# Nanobody design against a TorD family molecular chaperone

The target was a molecular chaperone of the TorD family from Anaerolineae.

Target sequence: MEDELTRAEVSEILESRAASYSFLSRAYRQEVSVEFLEGLVEELAKAPEEDAESKGHRLLRDYARRIAQADMAKVETDLSAEYASLFLNASSKTVHPFESVYTSTDRLLMQEARDQVVAEYRQEGLARIGEFKEPEDHIAIELEYMAYLCQKAAEGLAAGDLAAATGYLQKQQAFLEKHLLVWIPTFSQDLAKVATSDFFRGIARLTEEHLAMEKETIAELLEAVKEL

Starting nanobody, numbered sequentially along the chain: QVQLVQSGGGLVQAGGSLRLSCAASVRIFSLDAVGWYRQAPGKQRELVADITSSGFIRYADSGKGRFTISRDNAKNTVYLQMNRLKPEDTAVYYCHAKKLAFGPTEAWGQGTQVTVSS

Folding the sequences together gives this model.
Amino acid sequence: MEDELTRAEVSEILESRAASYSFLSRAYRQEVSVEFLEGLVEELAKAPEEDAESKGHRLLRDYARRIAQADMAKVETDLSAEYASLFLNASSKTVHPFESVYTSTDRLLMQEARDQVVAEYRQEGLARIGEFKEPEDHIAIELEYMAYLCQKAAEGLAAGDLAAATGYLQKQQAFLEKHLLVWIPTFSQDLAKVATSDFFRGIARLTEEHLAMEKETIAELLEAVKEL
Amino acid sequence: QVQLVQSGGGLVQAGGSLRLSCAASVRIFSLDAVGWYRQAPGKQRELVADITSSGFIRYADSGKGRFTISRDNAKNTVYLQMNRLKPEDTAVYYCHAKKLAFGPTEAWGQGTQVTVSS
């Protein structure tokens, strides 16, 4: 028999998961900034090595330590060039961060997967506007949606609305299976092969590792909420 | 840490329009959500609208169809365009920001009075 999770522990897990999805979403959304790199250093450079530390986390921590004394503007420039090479340039080394590219017969943008996620977002009353004009099945948008669902579950829990919390956890479970696990593990492995920095190698590994744990984590949270 | 400076607001006749502005001390792309809440006298603060870094938008029912949230990343500013204002929209409007990664924070603007006369 496993220990029961308290309401406070469930809330902490939801908050941590939302932060992880938000961090990964930002890394894919656009080039990192000096502000982002300073945050990375502050959070990771002094973190101790852990016996169970994941490969992705170790790569990012070691990278954060190497850049802690570096010229951050130079680091920003180098990572921006790599971002363009990985995601924006049309070459044999480009890794396409779209579900439709991985799941469609012709490996093309704007296919069934994109239409499915648009329908999902509309059911939540979400519309999109603004400068990030990528198709809705871009990895950054799908990951941000999971962060949104985590926050909605946390809001339900804080309000004592356990049915809402359960409903949003079930949405996370479904979206994970239908729209994240079908392509992002393969995308992450492709990214790791072509990335030249330990930053993007670390992002690739962390993305894969995070999603690999999510099926069990969401199931455990669903069970925990039932016992509250 | 995150500072939000509001401008706009004031007195307007019913049916009129106002635009509220909120400038952030950090790049708005580094924030997970930026938006607007309002608080009428004797009432609790309630969501009006918010927008995420990827552009997901949420509107409260009370302003849906009349209010539009937008952002200008170059000016580091988020806007609330309020059209067809009603006396019921009279409240203090607050800009709100949330950041989830690298030390979660929540920040509020100073508030701006919007008064809608009949």

The structures and binding outcomes described here were all computed, and none was measured.

Round 1. The binder changes Phe29→Ile in CDR1 and Phe56→Glu in CDR2 made predicted binding far weaker than that of the starting design, which remained the incumbent. Phe29 had rested against target Gln30, and Phe56 against target Tyr121, Leu126, Arg128, Ile141 and Glu144. The variant could not be placed reliably on the target. A carboxylate in a largely hydrophobic site beside Glu144 was a plausible cause, though the changes were not separated.

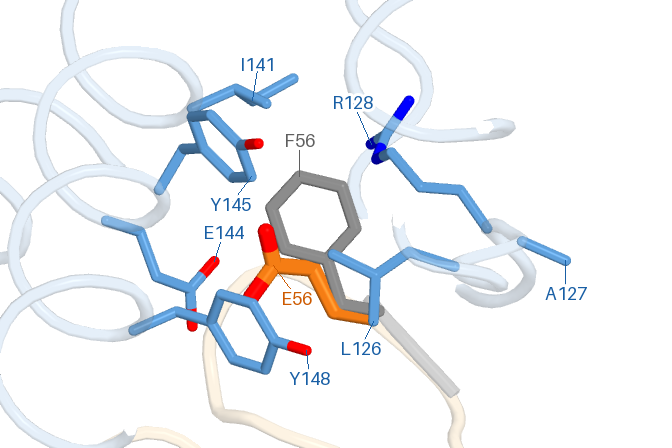
Phe56→Glu overlaid on the earlier design's pose near target Leu126, Ile141 and Glu144, with the old side chain gray, the new one orange and target residues blue. In every panel, a dashed line is a polar contact in that particular model; only those that persist from model to model count as bonds in the text.

Round 2. With Ser53→Gly and Gly55→Val in CDR2, predicted affinity was higher, and the variant became the incumbent. Val55 kept the backbone hydrogen bond to target Ile129 and added side-chain contact with Phe132, Ile141 and Glu144. Gly53 bonded to target Arg29 through its backbone but gave up serine's hydrogen bond to Glu144, and binder Thr52 and Ser54 also lost bonds to that glutamate. Nonpolar packing may have been worth more here than the polar network it replaced.

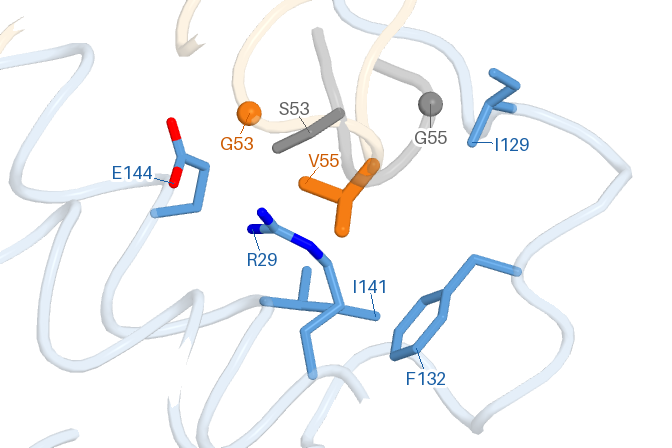
Ser53→Gly and Gly55→Val with target Arg29, Ile129, Phe132, Ile141 and Glu144.

Round 3. Val26→His in CDR1 left predicted binding about the same and was not kept. Neither side chain made lasting contact with the target, consistent with a position outside the interface.

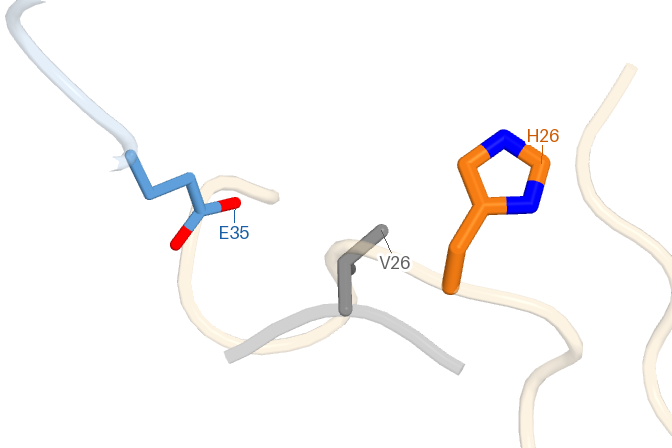
Val26→His with target Glu35.

Round 4. The CDR2 pair Ser54→Gly and Ile57→Glu was favored by the calculation and carried forward. Ser54 had leaned on target Arg29, whereas Gly54 only grazed Arg29 and Ile129. Glu57 preserved the backbone hydrogen bond to target Ala127 and the contact with Ile129, and now lay against Ala127 as well. That added contact or glycine's freedom in the turn could have helped, but neither change was tested alone.

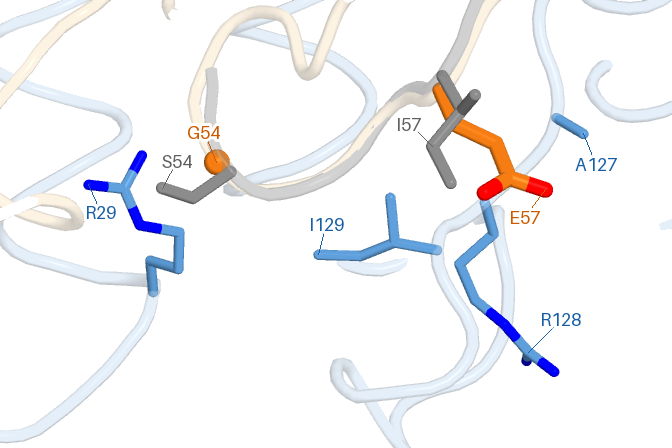
Ser54→Gly and Ile57→Glu with target Arg29, Ala127, Arg128 and Ile129.

Round 5. Val55→Phe with Phe56→Leu weakened the modelled interaction, and the incumbent stayed. Phe55 additionally reached target Ala140, and both new residues made backbone hydrogen bonds to Glu144, but Leu56 lost the phenylalanine's contact with target Tyr145. Moving the aromatic ring along by a residue may have crowded one site while underfilling the next.

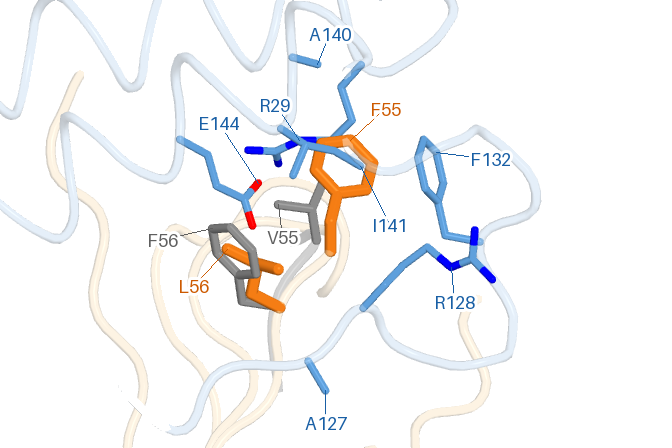
Val55→Phe and Phe56→Leu with target Arg29, Phe132, Ala140, Ile141 and Glu144.

Round 6. Glu57→Asn was computed to be unfavorable and was dropped. The backbone bond to target Ala127 survived, but the side chain no longer lay against that residue, and binder Ile51 lost contact with target Ile129. Glutamate's greater length or its charge probably suited this target loop better, although no salt bridge was seen.

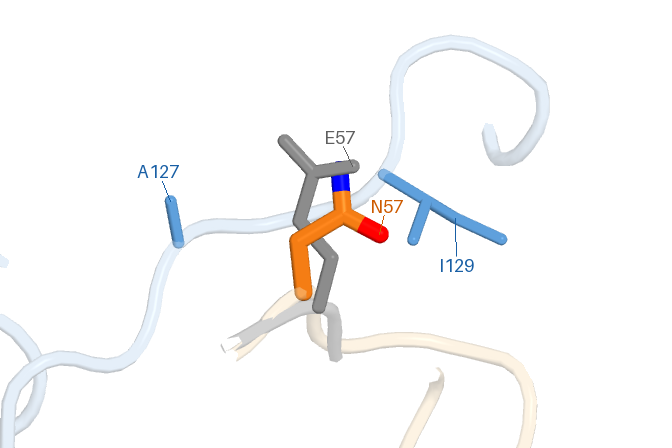
Glu57→Asn with target Ala127 and Ile129.

Round 7. After Leu100→Gly in CDR3, predicted affinity was much lower, so leucine stayed. It had covered target Ala18, Ala19 and Gln151, while glycine made no persistent contact. The hydrogen bond from binder Asp32 to target Ser22 disappeared too. The small alanines seemed to offer a hydrophobic surface that needed a sizable side chain to cover it.

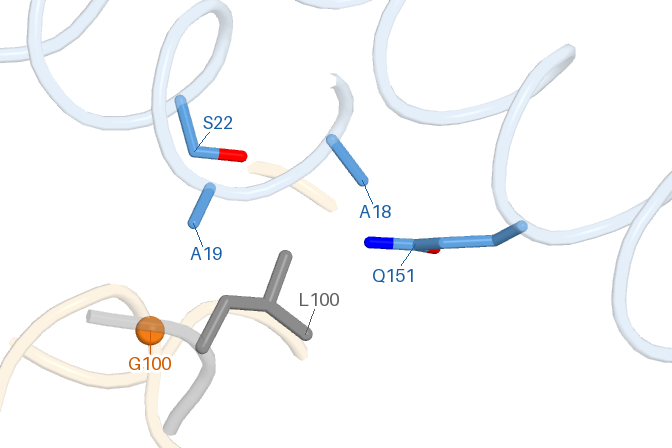
Leu100→Gly with target Ala18, Ala19, Ser22 and Gln151.

Round 8. The calculation disfavored Val55→Ile combined with Leu100→Ile, leaving the incumbent in place. Ile55 gained target Ala140 but lost Phe132, while Ile100 touched the same target residues as leucine. These conservative changes suggested that shape mattered as well as hydrophobicity, though either could have been responsible.

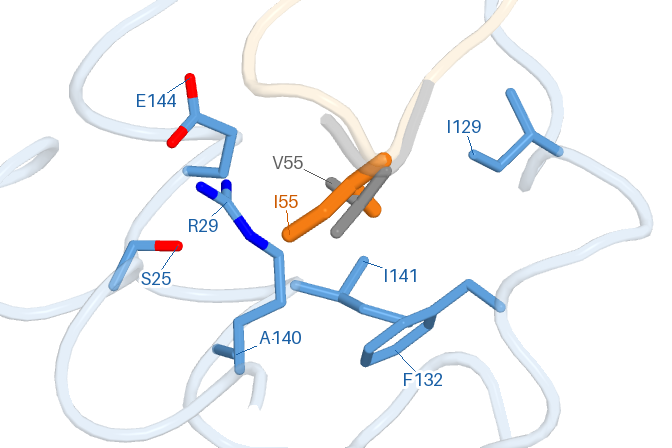
Val55→Ile with target Arg29, Phe132, Ala140, Ile141 and Glu144.

Round 9. Gly53→Ser, a return to the starting residue, made predicted binding far weaker and was discarded. Serine kept the backbone bond to target Arg29 and regained its hydrogen bond to Glu144, so the contacts alone did not explain the result. With Gly54 and Val55 now beside it, the turn may have needed glycine's small size or backbone flexibility.

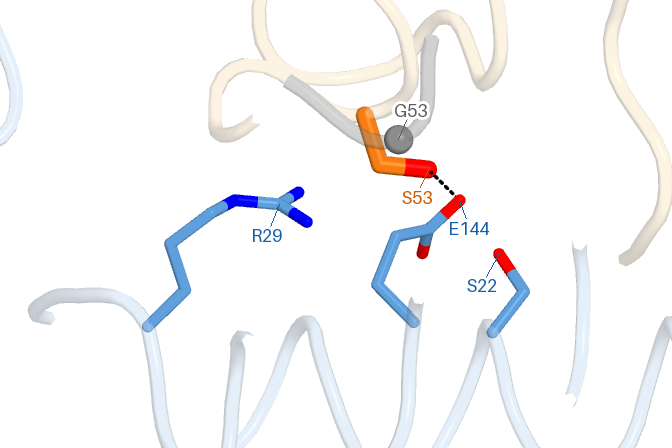
Gly53→Ser with target Ser22, Arg29 and Glu144.

Round 10. With Gly53→Ala, the modelled interaction got weaker, and glycine was retained. Alanine also kept the bond to target Arg29, and its methyl group met Glu144. A penalty for even this small nonpolar group supported the inference that the position tolerated side chains poorly.

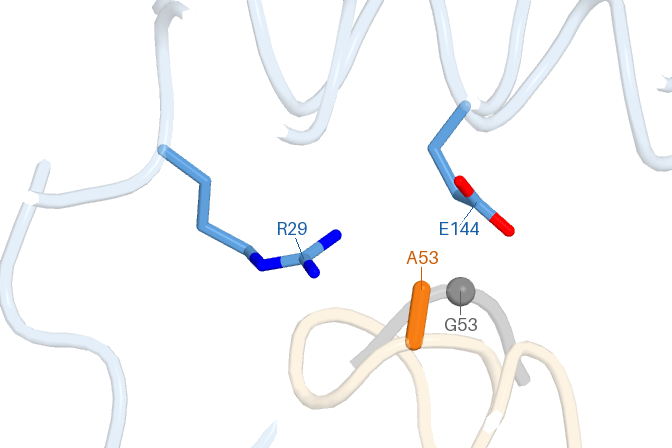
Gly53→Ala with target Arg29 and Glu144.

Round 11. Gly53→Leu together with Leu100→Val was strongly disfavored by the calculation and was not adopted. No dependable binding pose emerged, so the new contacts could not be read. Bulk next to target Arg29 and Glu144 was a likely problem given rounds 9 and 10, but the shorter Val100 may have contributed.

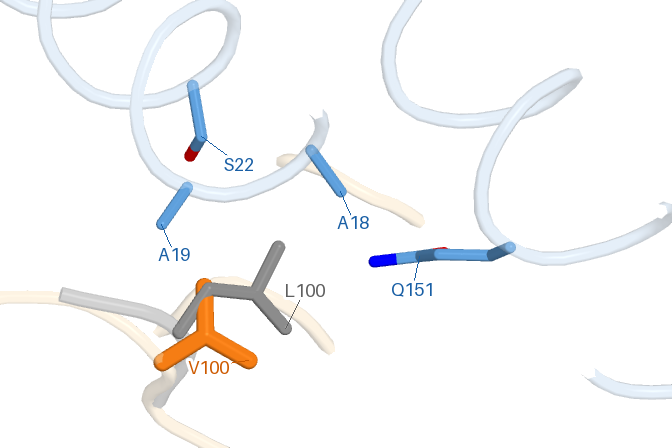
Leu100→Val with target Ala18, Ala19, Ser22 and Gln151.

Round 12. Predicted affinity was far lower for Phe56→Tyr, and the incumbent was unchanged. Tyrosine kept the contacts with target Tyr121, Leu126, Ile141, Glu144 and Tyr145, and added a hydrogen bond to the backbone of Ile141. The contacts showed no loss, but the hydroxyl may have cost more to accommodate and strip of water than its bond repaid.

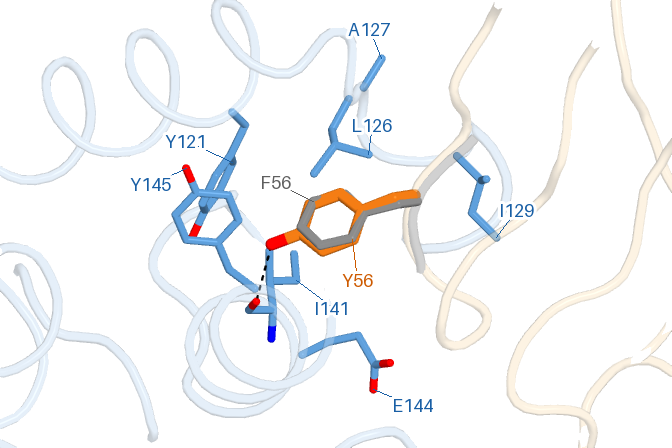
Phe56→Tyr with target Tyr121, Leu126, Ile141, Glu144 and Tyr145.

Round 13. Val55→Leu and Glu57→Leu were jointly computed to be unfavorable, and neither was kept. Leu55 held valine's contacts and extended to target Ala140, as the other larger residues had. Leu57 kept its backbone bond to target Ala127 but, like asparagine, no longer rested against it. Crowding at 55, the loss of glutamate, or both could account for the outcome.

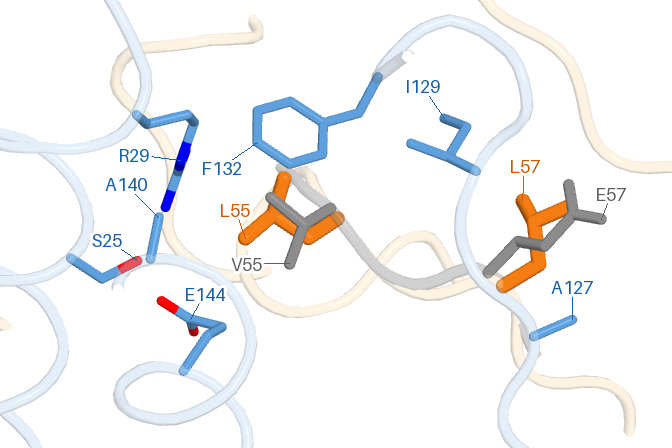
Val55→Leu and Glu57→Leu with target Arg29, Ala127, Ile129, Phe132 and Ala140.

Round 14. Thr52→Leu in CDR2 strengthened the modelled interaction, and the variant became the incumbent. Threonine had only brushed target Glu144 since losing its hydrogen bond in round 2. Leucine reached target Tyr148, probably turning an underused polar position into a useful hydrophobic contact with the aromatic ring.

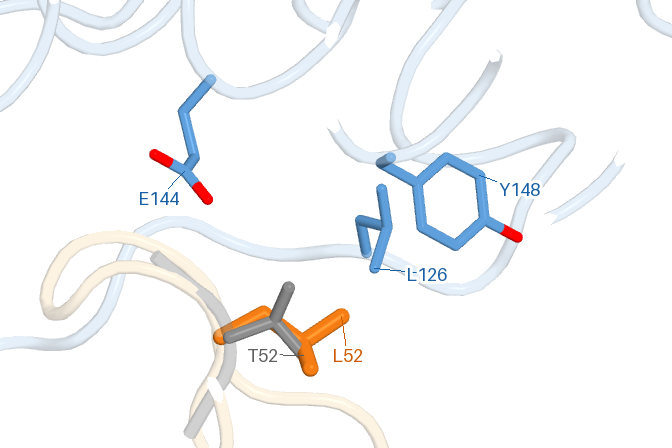
Thr52→Leu with target Leu126, Glu144 and Tyr148.

Round 15. For Val55→Asn with Glu57→Tyr, predicted binding was much weaker, and both were set aside. Asn55 formed hydrogen bonds with target Arg128 and Glu144 but lost contact with Arg29 and Phe132. Tyr57 retained the backbone bond to target Ala127 without lying against it. Polar bonds again seemed a poor substitute for nonpolar packing, although the tyrosine may have shared the blame.

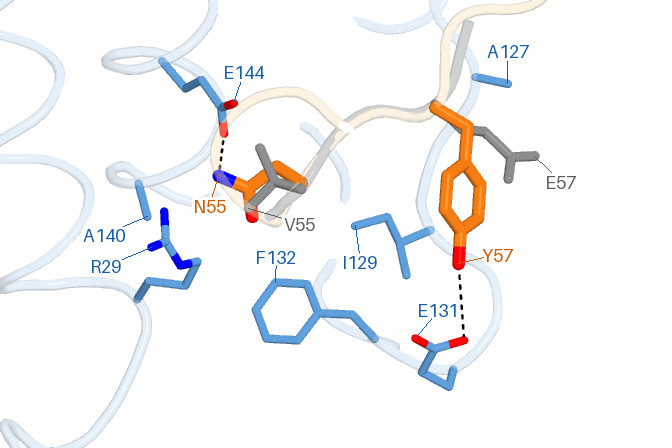
Val55→Asn and Glu57→Tyr with target Arg29, Ala127, Ile129, Phe132 and Glu144.

Round 16. Leu52→Ser plus Leu100→Val was computed to be strongly unfavorable, so the incumbent stood. Ser52 made only marginal contact with target Glu144 and Tyr148. Val100 still covered target Ala18 and Ala19 but fell short of Gln151, and the bond between binder Asp32 and target Ser22 was lost. Both shortened side chains gave up packing, and their effects could not be separated.

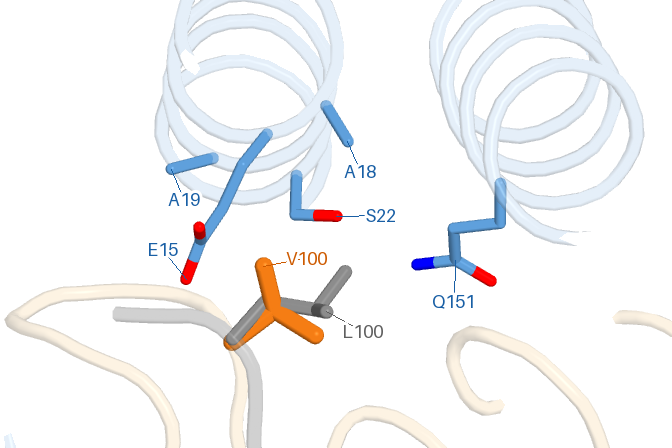
Leu100→Val with target Glu15, Ala18, Ala19, Ser22 and Gln151.

The best design overall came from round 14 and carried Thr52→Leu, Ser53→Gly, Ser54→Gly, Gly55→Val and Ile57→Glu. Its interface was modelled with confidence, and its predicted binding was far stronger than the starting nanobody's.

Final sequence: QVQLVQSGGGLVQAGGSLRLSCAASVRIFSLDAVGWYRQAPGKQRELVADILGGVFERYADSGKGRFTISRDNAKNTVYLQMNRLKPEDTAVYYCHAKKLAFGPTEAWGQGTQVTVSS

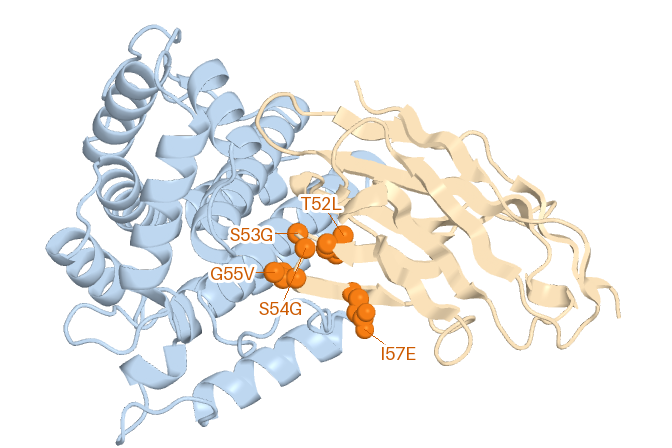
The whole final complex, with the target pale blue, the binder pale orange and side chains that differ from the start as orange spheres.

The predictions favored a binder whose CDR2 backbone paired with target Ala127 and Ile129, supported by closely fitted hydrophobic side chains. These were Leu52 against target Tyr148, Val55 against Phe132 and Ile141, and Phe56 among Tyr121, Leu126, Ile141 and Tyr145. Glycine was preferred at binder position 53 and glutamate at 57, while Gly54 was never assessed alone. In CDR3, the calculation favored Leu100 over target Ala18, Ala19 and Gln151.

Other contacts in the final model were never varied. Binder Phe102 sat against target Phe23, Phe36, Gly39, Leu40 and Glu43, binder Asp32 hydrogen-bonded to target Ser22, and binder Arg27 and Arg71 formed salt bridges with target Glu35 and Glu131, respectively.

The predictions argued against a side chain at binder position 53, a hydroxyl on the ring at 56, and shortening Leu100. Larger or polar replacements for Val55 also fared worse, though always alongside another change. Extra hydrogen bonds around target Ile141 and Glu144 did not by themselves bring stronger predicted binding.